Antibody Fv variants against the RQC P-site tRNA stabilizing factor

An aspartate in a loop, held by one arginine from each antibody chain, marks this site on the RQC P-site tRNA stabilizing factor from the Terrabacteria group. An acidic helix leads into that loop, and strands bearing leucine, valine and threonine lie alongside. All structures and outcomes here are computed estimates, and none has been checked by experiment.

Target sequence: MRIDKFLKVTRLVKRRETAKELCEDGDVLLNGKAAKAMSEVNPGDLLTLVLGRHTIVAKILDVRPFANKESAASLYEIVSDTIAERSTPNA

Starting Fv: VH: EVQLVQSGAEVKKPGASVKVSCKASGYTGTNLRIHWVRQAPGQGLEWIGGISSLFDTAIYRRKFQGRVTMTADTSTSTVYMELSSLRSEDTAVYYCARQSGLSPGYWGQGTLVTVSS VL: DVQVTQSPSSLSASVGDRVTITCRSSQSTLNIYVYSFLSWYLHKPGKAPQLLIYEASNRASGVPDRFSGSGSGTDFTLTISSLQPEDFATYYCMQRVGPYFTFGQGTKVEIK

In silico complex, binder last:
């Protein structure tokens, strides 16, 4: 399965177009290397994602063409989630 | 392809604020990922921070936290950097840059900000 | 904060010389749990910085073959195999760690 589709199916990203942009912007690693939108993902692969303030490392557990909201999170395991400091004065 | 056009040079007094704009012409995506980098006279390049329009969040180098605010207007494909409490040390050329692949690869023309009494 | 240190701070060279610039980082690029990579930029006064090398060793589009990058982990090298007149500039390495970016202090390459 293409990584851009996997990111959408798992709901890590809402839109497939956004997943493609993240890959183009170098915000997605597959097994420690920058991923292209068409990179193939398999169970056991390690994803690293820069999603706003979050740098997420996730292990792929299963690859399915479809998942509902409840089952989407079961397709991966969060290994780490590092949150960058936000400098919003009144937030 | 994508062209970054910045607002014009500014002259400010110490204690004031400056807001520099960066328009991404030709950009059609949903995540406008823009960095701000400056160079003071006789100094090297210095990363200030970056913004992602998708997440509406900005990340700043610690040195600038509390003085810098980055915002994006996706309807005009424009990002802004506002630096407050200006000091003479903030005199520099300010660049916006769009991330392309692994690194900032498309740069604006630069905006000279001069802070003087 | 990630520390990125270049060496030398400046050098003088003649056209045709082989030039080597080094970059050292406090954050290894080999840690697969930390998103990190290293790039090299060229910067001339009055012009925007230009990306030369990304991911340590890949030349950006339009960059001549005389530029090469090498290294991994914490130690990286930019080599200009035969310096040309247009190569007199300041060179920067830059490391990305997650969403954070850090430039080295720069290496000015001057005509001898």

Binder residues carry H: for the heavy chain or L: for the light chain, and target residues have no prefix. Numbering runs sequentially along each chain and follows no antibody scheme.

In the starting design, the first lead, H:Arg33 and L:Arg96 form the salt bridges to Asp27. CDR-H1 hydrogen-bonds to Glu21 on the helix, CDR-H3 follows the backbone from Glu24 to Gly26, and CDR-H2 covers Leu22 and the stretch from Leu51 to Arg53. CDR-L1 lies across the strands.

Variant 1. Mutating H:phenylalanine 55 to proline, H:isoleucine 59 to phenylalanine and L:proline 99 to isoleucine makes predicted binding weaker. In the current lead, H:Phe55 rests on Leu22, Leu51 and Gly52, H:Ile59 lies against Arg53 and Ala84, and L:Pro99 in CDR-L3 grazes the surface around Val50. The variant cannot be placed reliably on the target, so its contacts are unknown. Losing the aromatic ring at H:55 is a plausible cost, but the three effects cannot be separated.

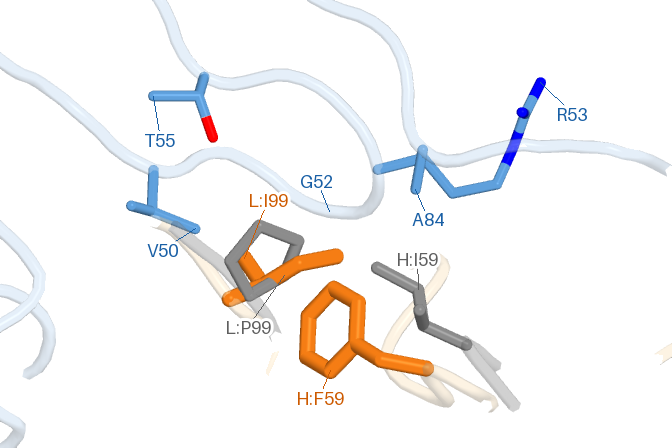
L:proline 99 to isoleucine and H:isoleucine 59 to phenylalanine near Val50, Arg53 and Ala84, with old side chains gray, new ones orange and target residues blue. Only one of the repeated predictions is pictured each time, with dashes for its possible hydrogen bonds; the description keeps to bonds found in a majority of the models.

Variant 2. With L:tyrosine 35 to phenylalanine, predicted binding is much stronger. The CDR-L1 tyrosine hydrogen-bonds to the Gly26 backbone and lies against Gly26, Asp27, Leu29, Thr48 and Val50. Phenylalanine gives up Gly26, keeps the rest and adds Val28. Elsewhere, H:Asn31 gains a hydrogen bond to Asp25, H:Leu54 reaches Leu22 and H:Thr57 reaches Gly52. Without its hydroxyl, the ring probably settles better onto the largely nonpolar strand surface. This variant becomes the current lead.

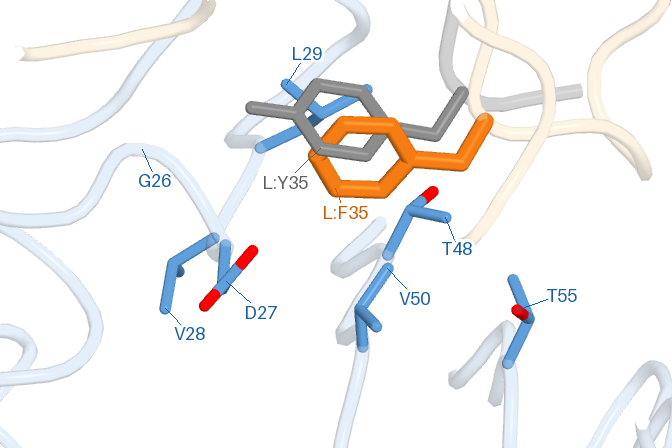
L:tyrosine 35 to phenylalanine, with Gly26, Asp27, Val28, Leu29, Thr48 and Val50.

Variant 3. Together, H:threonine 57 to asparagine, H:alanine 58 to asparagine and L:phenylalanine 35 to lysine give much weaker predicted binding. Of the broad patch under the phenylalanine, lysine retains only Leu29. In CDR-H2, H:Asn57 keeps Arg53 but loses Gly52, and H:Asn58 trades a faint contact with Ser87 for one with Arg53. Putting a flexible, charged side chain on the nonpolar patch is likely the main cost, though it is not tested alone.

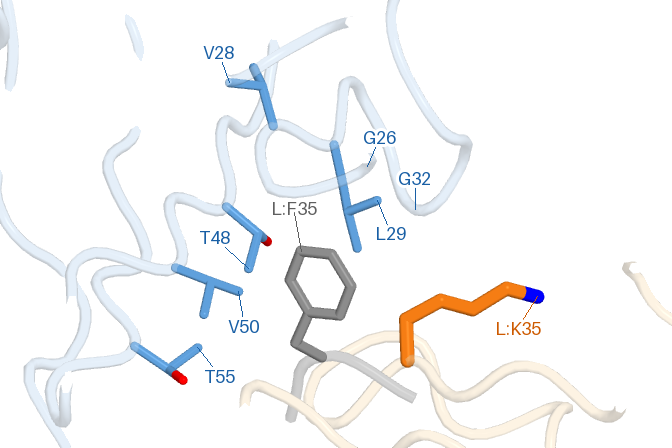
L:phenylalanine 35 to lysine, with Val28, Leu29, Thr48 and Val50.

Variant 4. The single mutation H:serine 52 to aspartate weakens predicted binding. This CDR-H2 serine has no lasting contact with the target, whereas aspartate brings a negative charge close to Asp27. The H:Asn31 hydrogen bond to Asp25 disappears, along with the contacts of H:Leu54 with Leu22 and L:Phe35 with Val28. Repulsion between the carboxylates probably unsettles the surrounding interface.

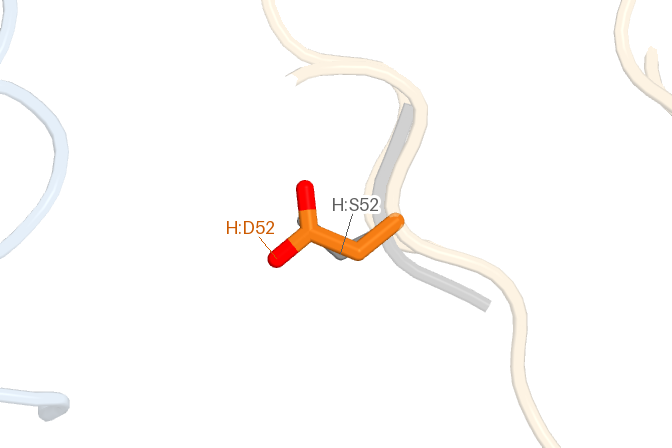
H:serine 52 to aspartate, with no target residue near enough to be drawn.

Variant 5. This variant combines H:arginine 33 to serine, H:phenylalanine 55 to tyrosine and L:proline 99 to arginine, and its predicted binding is far weaker. No dependable model of the complex emerges, so only the old contacts offer clues. Serine cannot replace the salt bridge to Asp27, tyrosine adds a hydroxyl to a ring that sits on leucines, and arginine introduces bulk and charge at a position near Val50. Any of these could contribute.

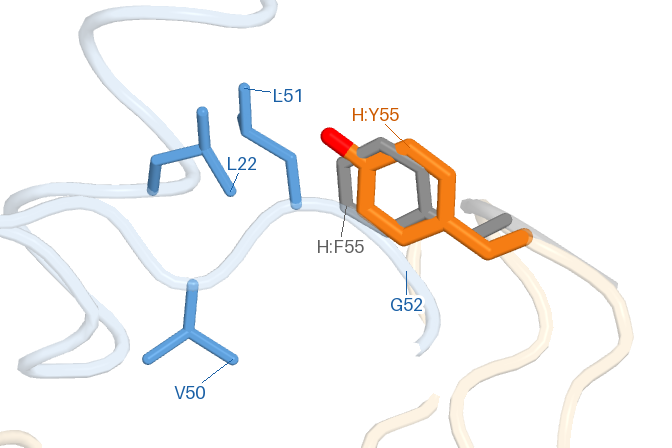
H:phenylalanine 55 to tyrosine, with Leu22, Val50, Leu51 and Gly52.

Variant 6. Changing L:glutamate 55 to tyrosine leaves predicted binding weaker than in the current lead. The CDR-L2 glutamate only brushes Lys33 and Ala34, while tyrosine hydrogen-bonds to the Gly32 backbone. However, L:Phe37 comes away from Leu29 and H:Leu54 from Leu22. The new hydrogen bond apparently does not repay the lost nonpolar packing.

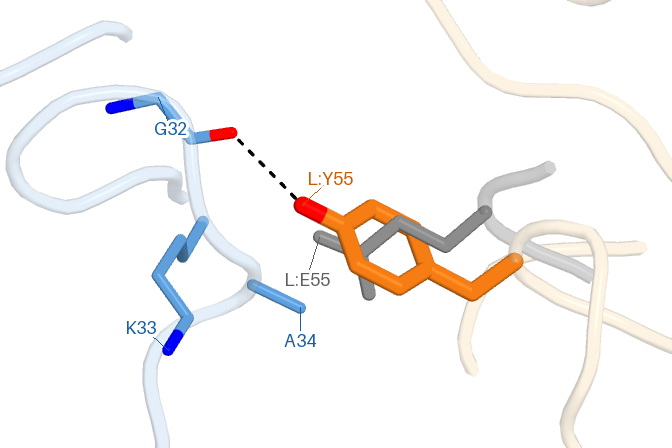
L:glutamate 55 to tyrosine, beside Gly32, Lys33 and Ala34.

Variant 7. After H:alanine 58 to glutamine, predicted binding is about the same. Alanine makes only glancing contact with Ser87, and the longer glutamine finds no stable partner. H:Leu54 again loses Leu22, which suggests that this contact matters little by itself. The current lead keeps its alanine.

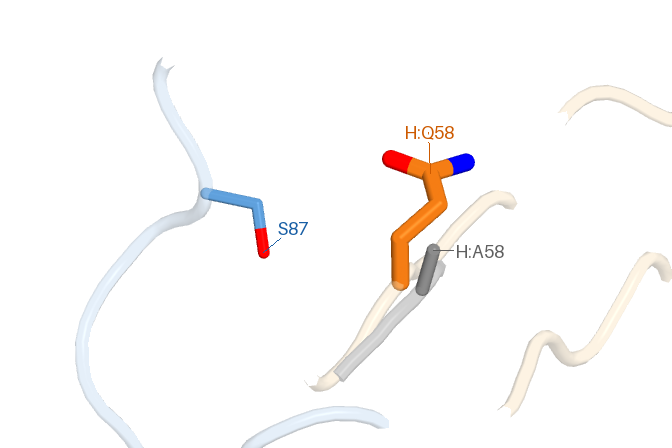
H:alanine 58 to glutamine, near Ser87.

Variant 8. Mutating L:tyrosine 33 to glutamate yields weaker predicted binding. The CDR-L1 tyrosine leans on Val79, and glutamate keeps that contact while adding Val57, so the contacts do not explain the result. One possibility is that a carboxylate is poorly accommodated beside these valines.

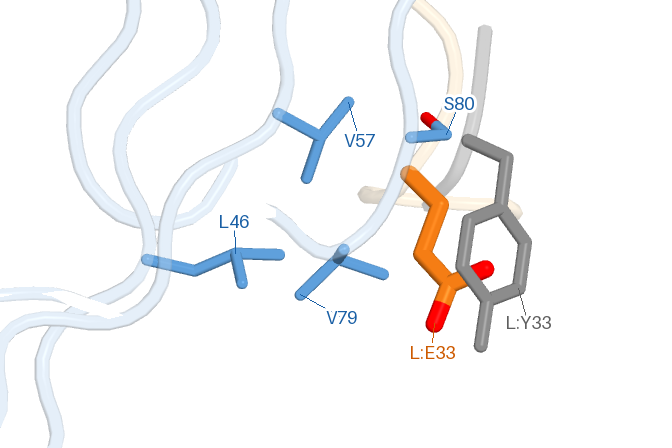
L:tyrosine 33 to glutamate, with Leu46, Val57, Val79 and Ser80.

Variant 9. At the same position, L:tyrosine 33 to arginine leaves predicted binding essentially unchanged. Arginine lies against Val79 as tyrosine does. The ring therefore seems dispensable, and the glutamate penalty may reflect the sign of its charge. The mutation is not carried forward.

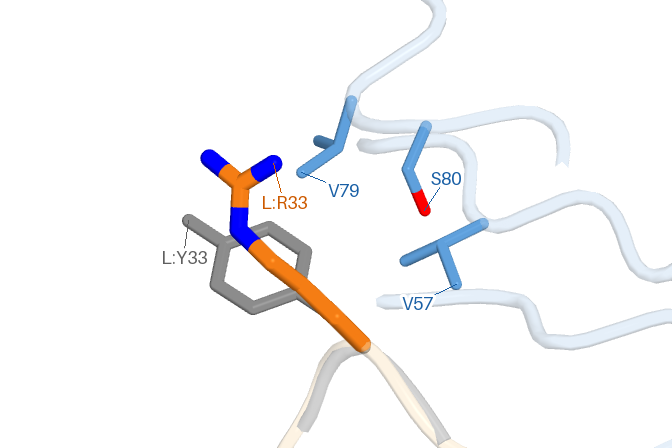
L:tyrosine 33 to arginine, with Val57, Val79 and Ser80.

Variant 10. With H:alanine 58 to serine, H:proline 104 to leucine and L:alanine 56 to threonine, predicted binding stays about level. H:Ser58 forms a backbone hydrogen bond to Ser87, while the other two positions, in CDR-H3 and CDR-L2, have no persistent target contact before or after. H:Gln99 gains a hydrogen bond to Asp27 and L:Phe35 loses Val28. These changes may be minor or may cancel, and the current lead stands.

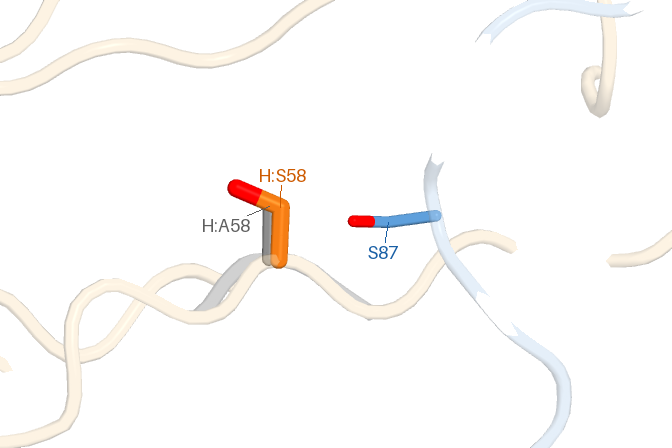
H:alanine 58 to serine, near Ser87.

Variant 11. On its own, H:phenylalanine 55 to asparagine makes predicted binding much weaker. The ring covers Leu22, Leu51 and Gly52, spanning helix and strand, whereas the small polar amide scarcely reaches the last two. Framework residue H:Gln65 also loses a hydrogen bond to the Arg86 backbone. This points to H:Phe55 as a hydrophobic anchor, consistent with variants 1 and 5, which also replace it.

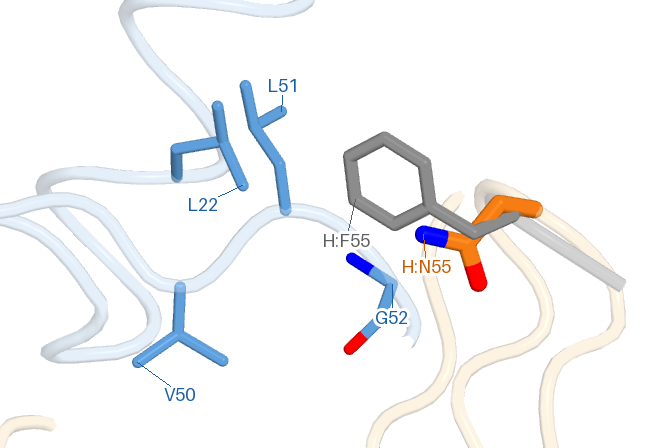
H:phenylalanine 55 to asparagine, with Leu22, Val50, Leu51 and Gly52.

Variant 12. The mutation L:tyrosine 33 to leucine makes no appreciable difference to predicted binding. Packing against Val79 gives way to light contact with Val57, Val79 and Ser80. Since tyrosine, arginine and leucine fare alike, close packing here seems to contribute little. Tyrosine stays in the current lead.

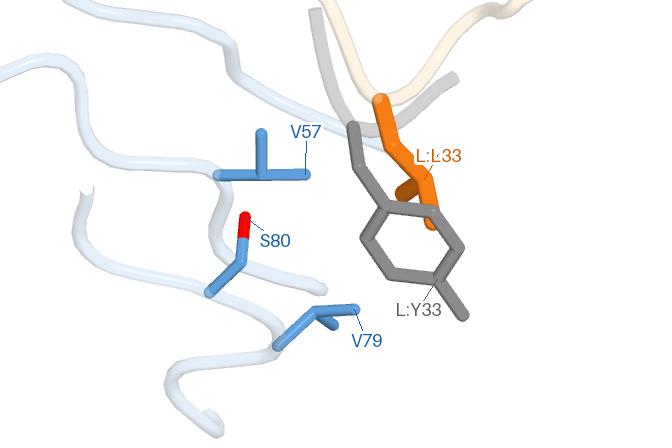
L:tyrosine 33 to leucine, with Val57, Val79 and Ser80.

Variant 13. For H:isoleucine 59 to serine, predicted binding is weaker. Isoleucine sits against Arg53 and Ala84, but serine hardly reaches either, and nearby H:Thr57 loses Gly52. The branched nonpolar side chain probably fills space that serine leaves open and helps seat CDR-H2 on this target loop.

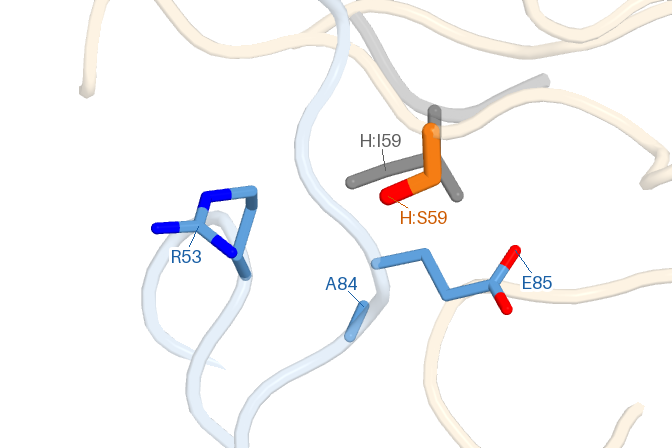
H:isoleucine 59 to serine, with Arg53, Ala84 and Glu85.

Variant 14. Combining H:glutamine 99 to lysine, H:glycine 101 to lysine and L:glutamate 55 to threonine results in far weaker predicted binding. H:Lys99 still touches Asp25 but lacks the glutamine's hydrogen bond to its backbone. H:Lys101 loses the glycine's backbone bonds to Glu24 and Gly26, and L:Thr55 only skims Ala34. The three heavy-chain contacts gained in variant 2 also vanish. Lysine might seem suited to an acidic surface, but CDR-H3 appears to depend on a close backbone fit that added charge cannot replace. The share of each mutation is unresolved.

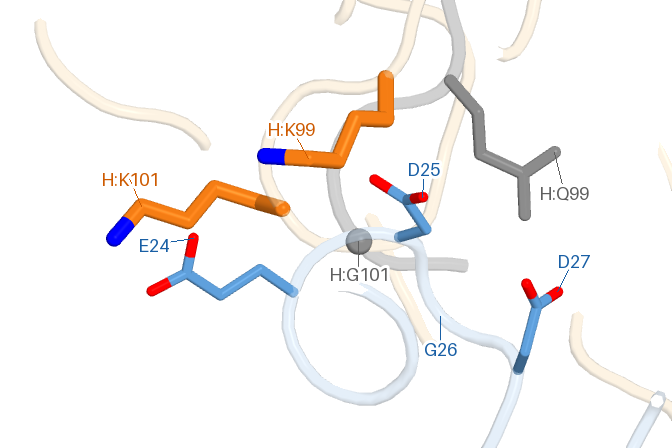
H:glutamine 99 to lysine and H:glycine 101 to lysine, along Glu24, Asp25, Gly26 and Asp27.

Variant 15. Combining H:leucine 102 to serine, L:glutamate 55 to tyrosine and L:proline 99 to valine makes predicted binding stronger. Where H:Leu102 rests on Gly26 and Ala34, serine stays against Gly26, hydrogen-bonds to its backbone and pairs backbone to backbone with Asp25. L:Tyr55 now packs against Ala34, and L:Val99 remains as loosely engaged as the proline. H:Gln99 gains a hydrogen bond to Asp27 and H:Gly101 one to Asp25, while H:Asn31 loses Asp25, H:Leu54 loses Leu22 and H:Gln65 loses Arg86. Because the same tyrosine is unfavorable alone in variant 6, the smaller serine may be making room for it at Ala34, though no single mutation can be credited. All three pass into the current lead.

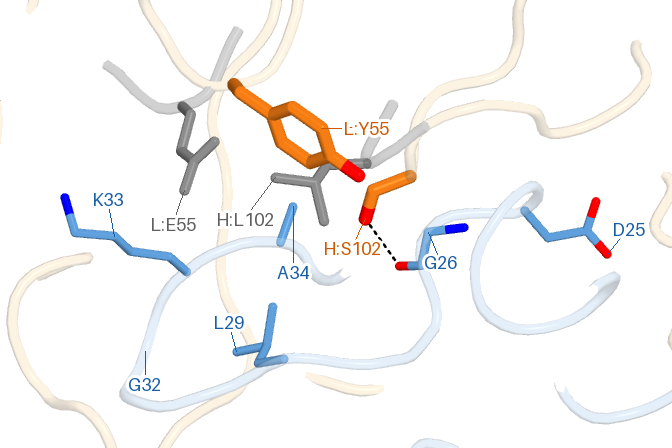
H:leucine 102 to serine and L:glutamate 55 to tyrosine, with Asp25, Gly26, Gly32 and Ala34.

Variant 16. With H:alanine 58 to threonine, predicted binding is comparable to that of the current lead. The backbone at this position already hydrogen-bonds to Ser87 and now also bonds to Arg53, while H:Gly101 loses its bond to Asp25. As with glutamine and serine, the side chain seems to matter little, and alanine is retained.

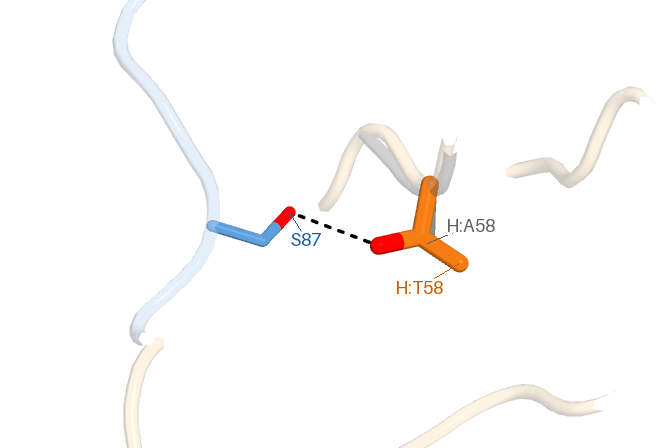
H:alanine 58 to threonine, near Ser87.

Variant 17. The mutations H:arginine 33 to lysine, L:phenylalanine 35 to glutamine and L:arginine 96 to phenylalanine leave predicted binding much weaker. H:Lys33 preserves one salt bridge to Asp27. L:Phe96 touches Val50 but forfeits the other bridge and a hydrogen bond to the Gly26 backbone, and L:Gln35 has no steady hold on the strands. The Fv shifts, picking up a few contacts elsewhere but losing the H:Gly101 backbone bonds to Glu24 and Asp25. The two light-chain mutations look the likelier causes, although neither is isolated.

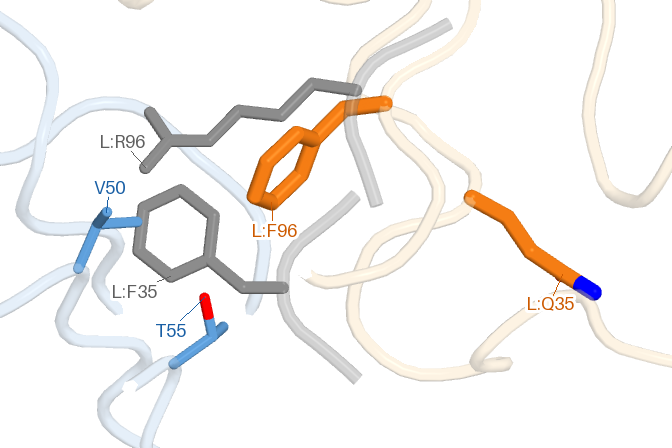
L:phenylalanine 35 to glutamine and L:arginine 96 to phenylalanine near Val50 and Thr55, with the old binder superimposed on the new pose.

Variant 18. Changing L:valine 99 to leucine gives stronger predicted binding. Valine only grazes Val50, Gly52, Thr55 and Ala84, whereas leucine packs against Val50. L:Phe35 extends its contacts to Thr55 and L:Phe37 to Ala34, although H:Gly101 loses its bond to Asp25 and H:Ser102 its packing against Gly26. The longer side chain probably closes a nonpolar gap that proline and valine leave open. The mutation is kept.

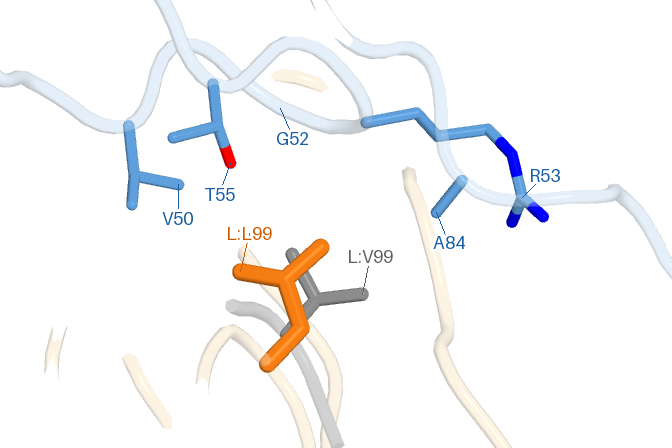
L:valine 99 to leucine, with Val50, Gly52, Arg53, Thr55 and Ala84.

Variant 18 ranks highest in the series, with a confidently modelled interface and much stronger predicted binding than the start. It differs from the start by H:leucine 102 to serine, L:tyrosine 35 to phenylalanine, L:glutamate 55 to tyrosine and L:proline 99 to leucine.

Final Fv: VH: EVQLVQSGAEVKKPGASVKVSCKASGYTGTNLRIHWVRQAPGQGLEWIGGISSLFDTAIYRRKFQGRVTMTADTSTSTVYMELSSLRSEDTAVYYCARQSGSSPGYWGQGTLVTVSS VL: DVQVTQSPSSLSASVGDRVTITCRSSQSTLNIYVFSFLSWYLHKPGKAPQLLIYYASNRASGVPDRFSGSGSGTDFTLTISSLQPEDFATYYCMQRVGLYFTFGQGTKVEIK

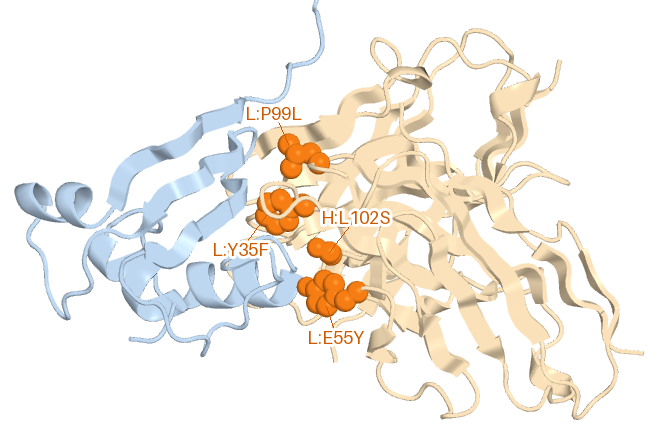
The whole final complex, with the target pale blue, the binder pale orange and the side chains that differ from the start as orange spheres.

Against this target, the predictions favor nonpolar side chains on the strands and a close polar fit where the acidic helix ends. Single mutations give the clearest support for phenylalanine at L:35 over Val28, Leu29, Thr48 and Val50, phenylalanine at H:55 against Leu51 and Gly52, and leucine at L:99 reaching Val50. Isoleucine is also preferred to serine at H:59, although it is not among the final design's main contacts.

On the polar side, the best models keep H:Arg33 and L:Arg96 paired with Asp27, and use H:Gln99, H:Gly101 and H:Ser102 to hydrogen-bond to the backbone from Glu24 to Gly26. These preferences are less certain because they come from combined mutations. Tyrosine at L:55 appears in a favored design only alongside the changes at H:102 and L:99. Positions H:58 and L:33 tolerate several side chains with no predicted gain.

The predictions disfavor negative charge at H:52 or L:33, polar or charged replacements for either anchoring phenylalanine, and probably lysines where CDR-H3 meets the target backbone. They also caution against judging a mutation by an added hydrogen bond, since at L:35 the ring without one fares far better.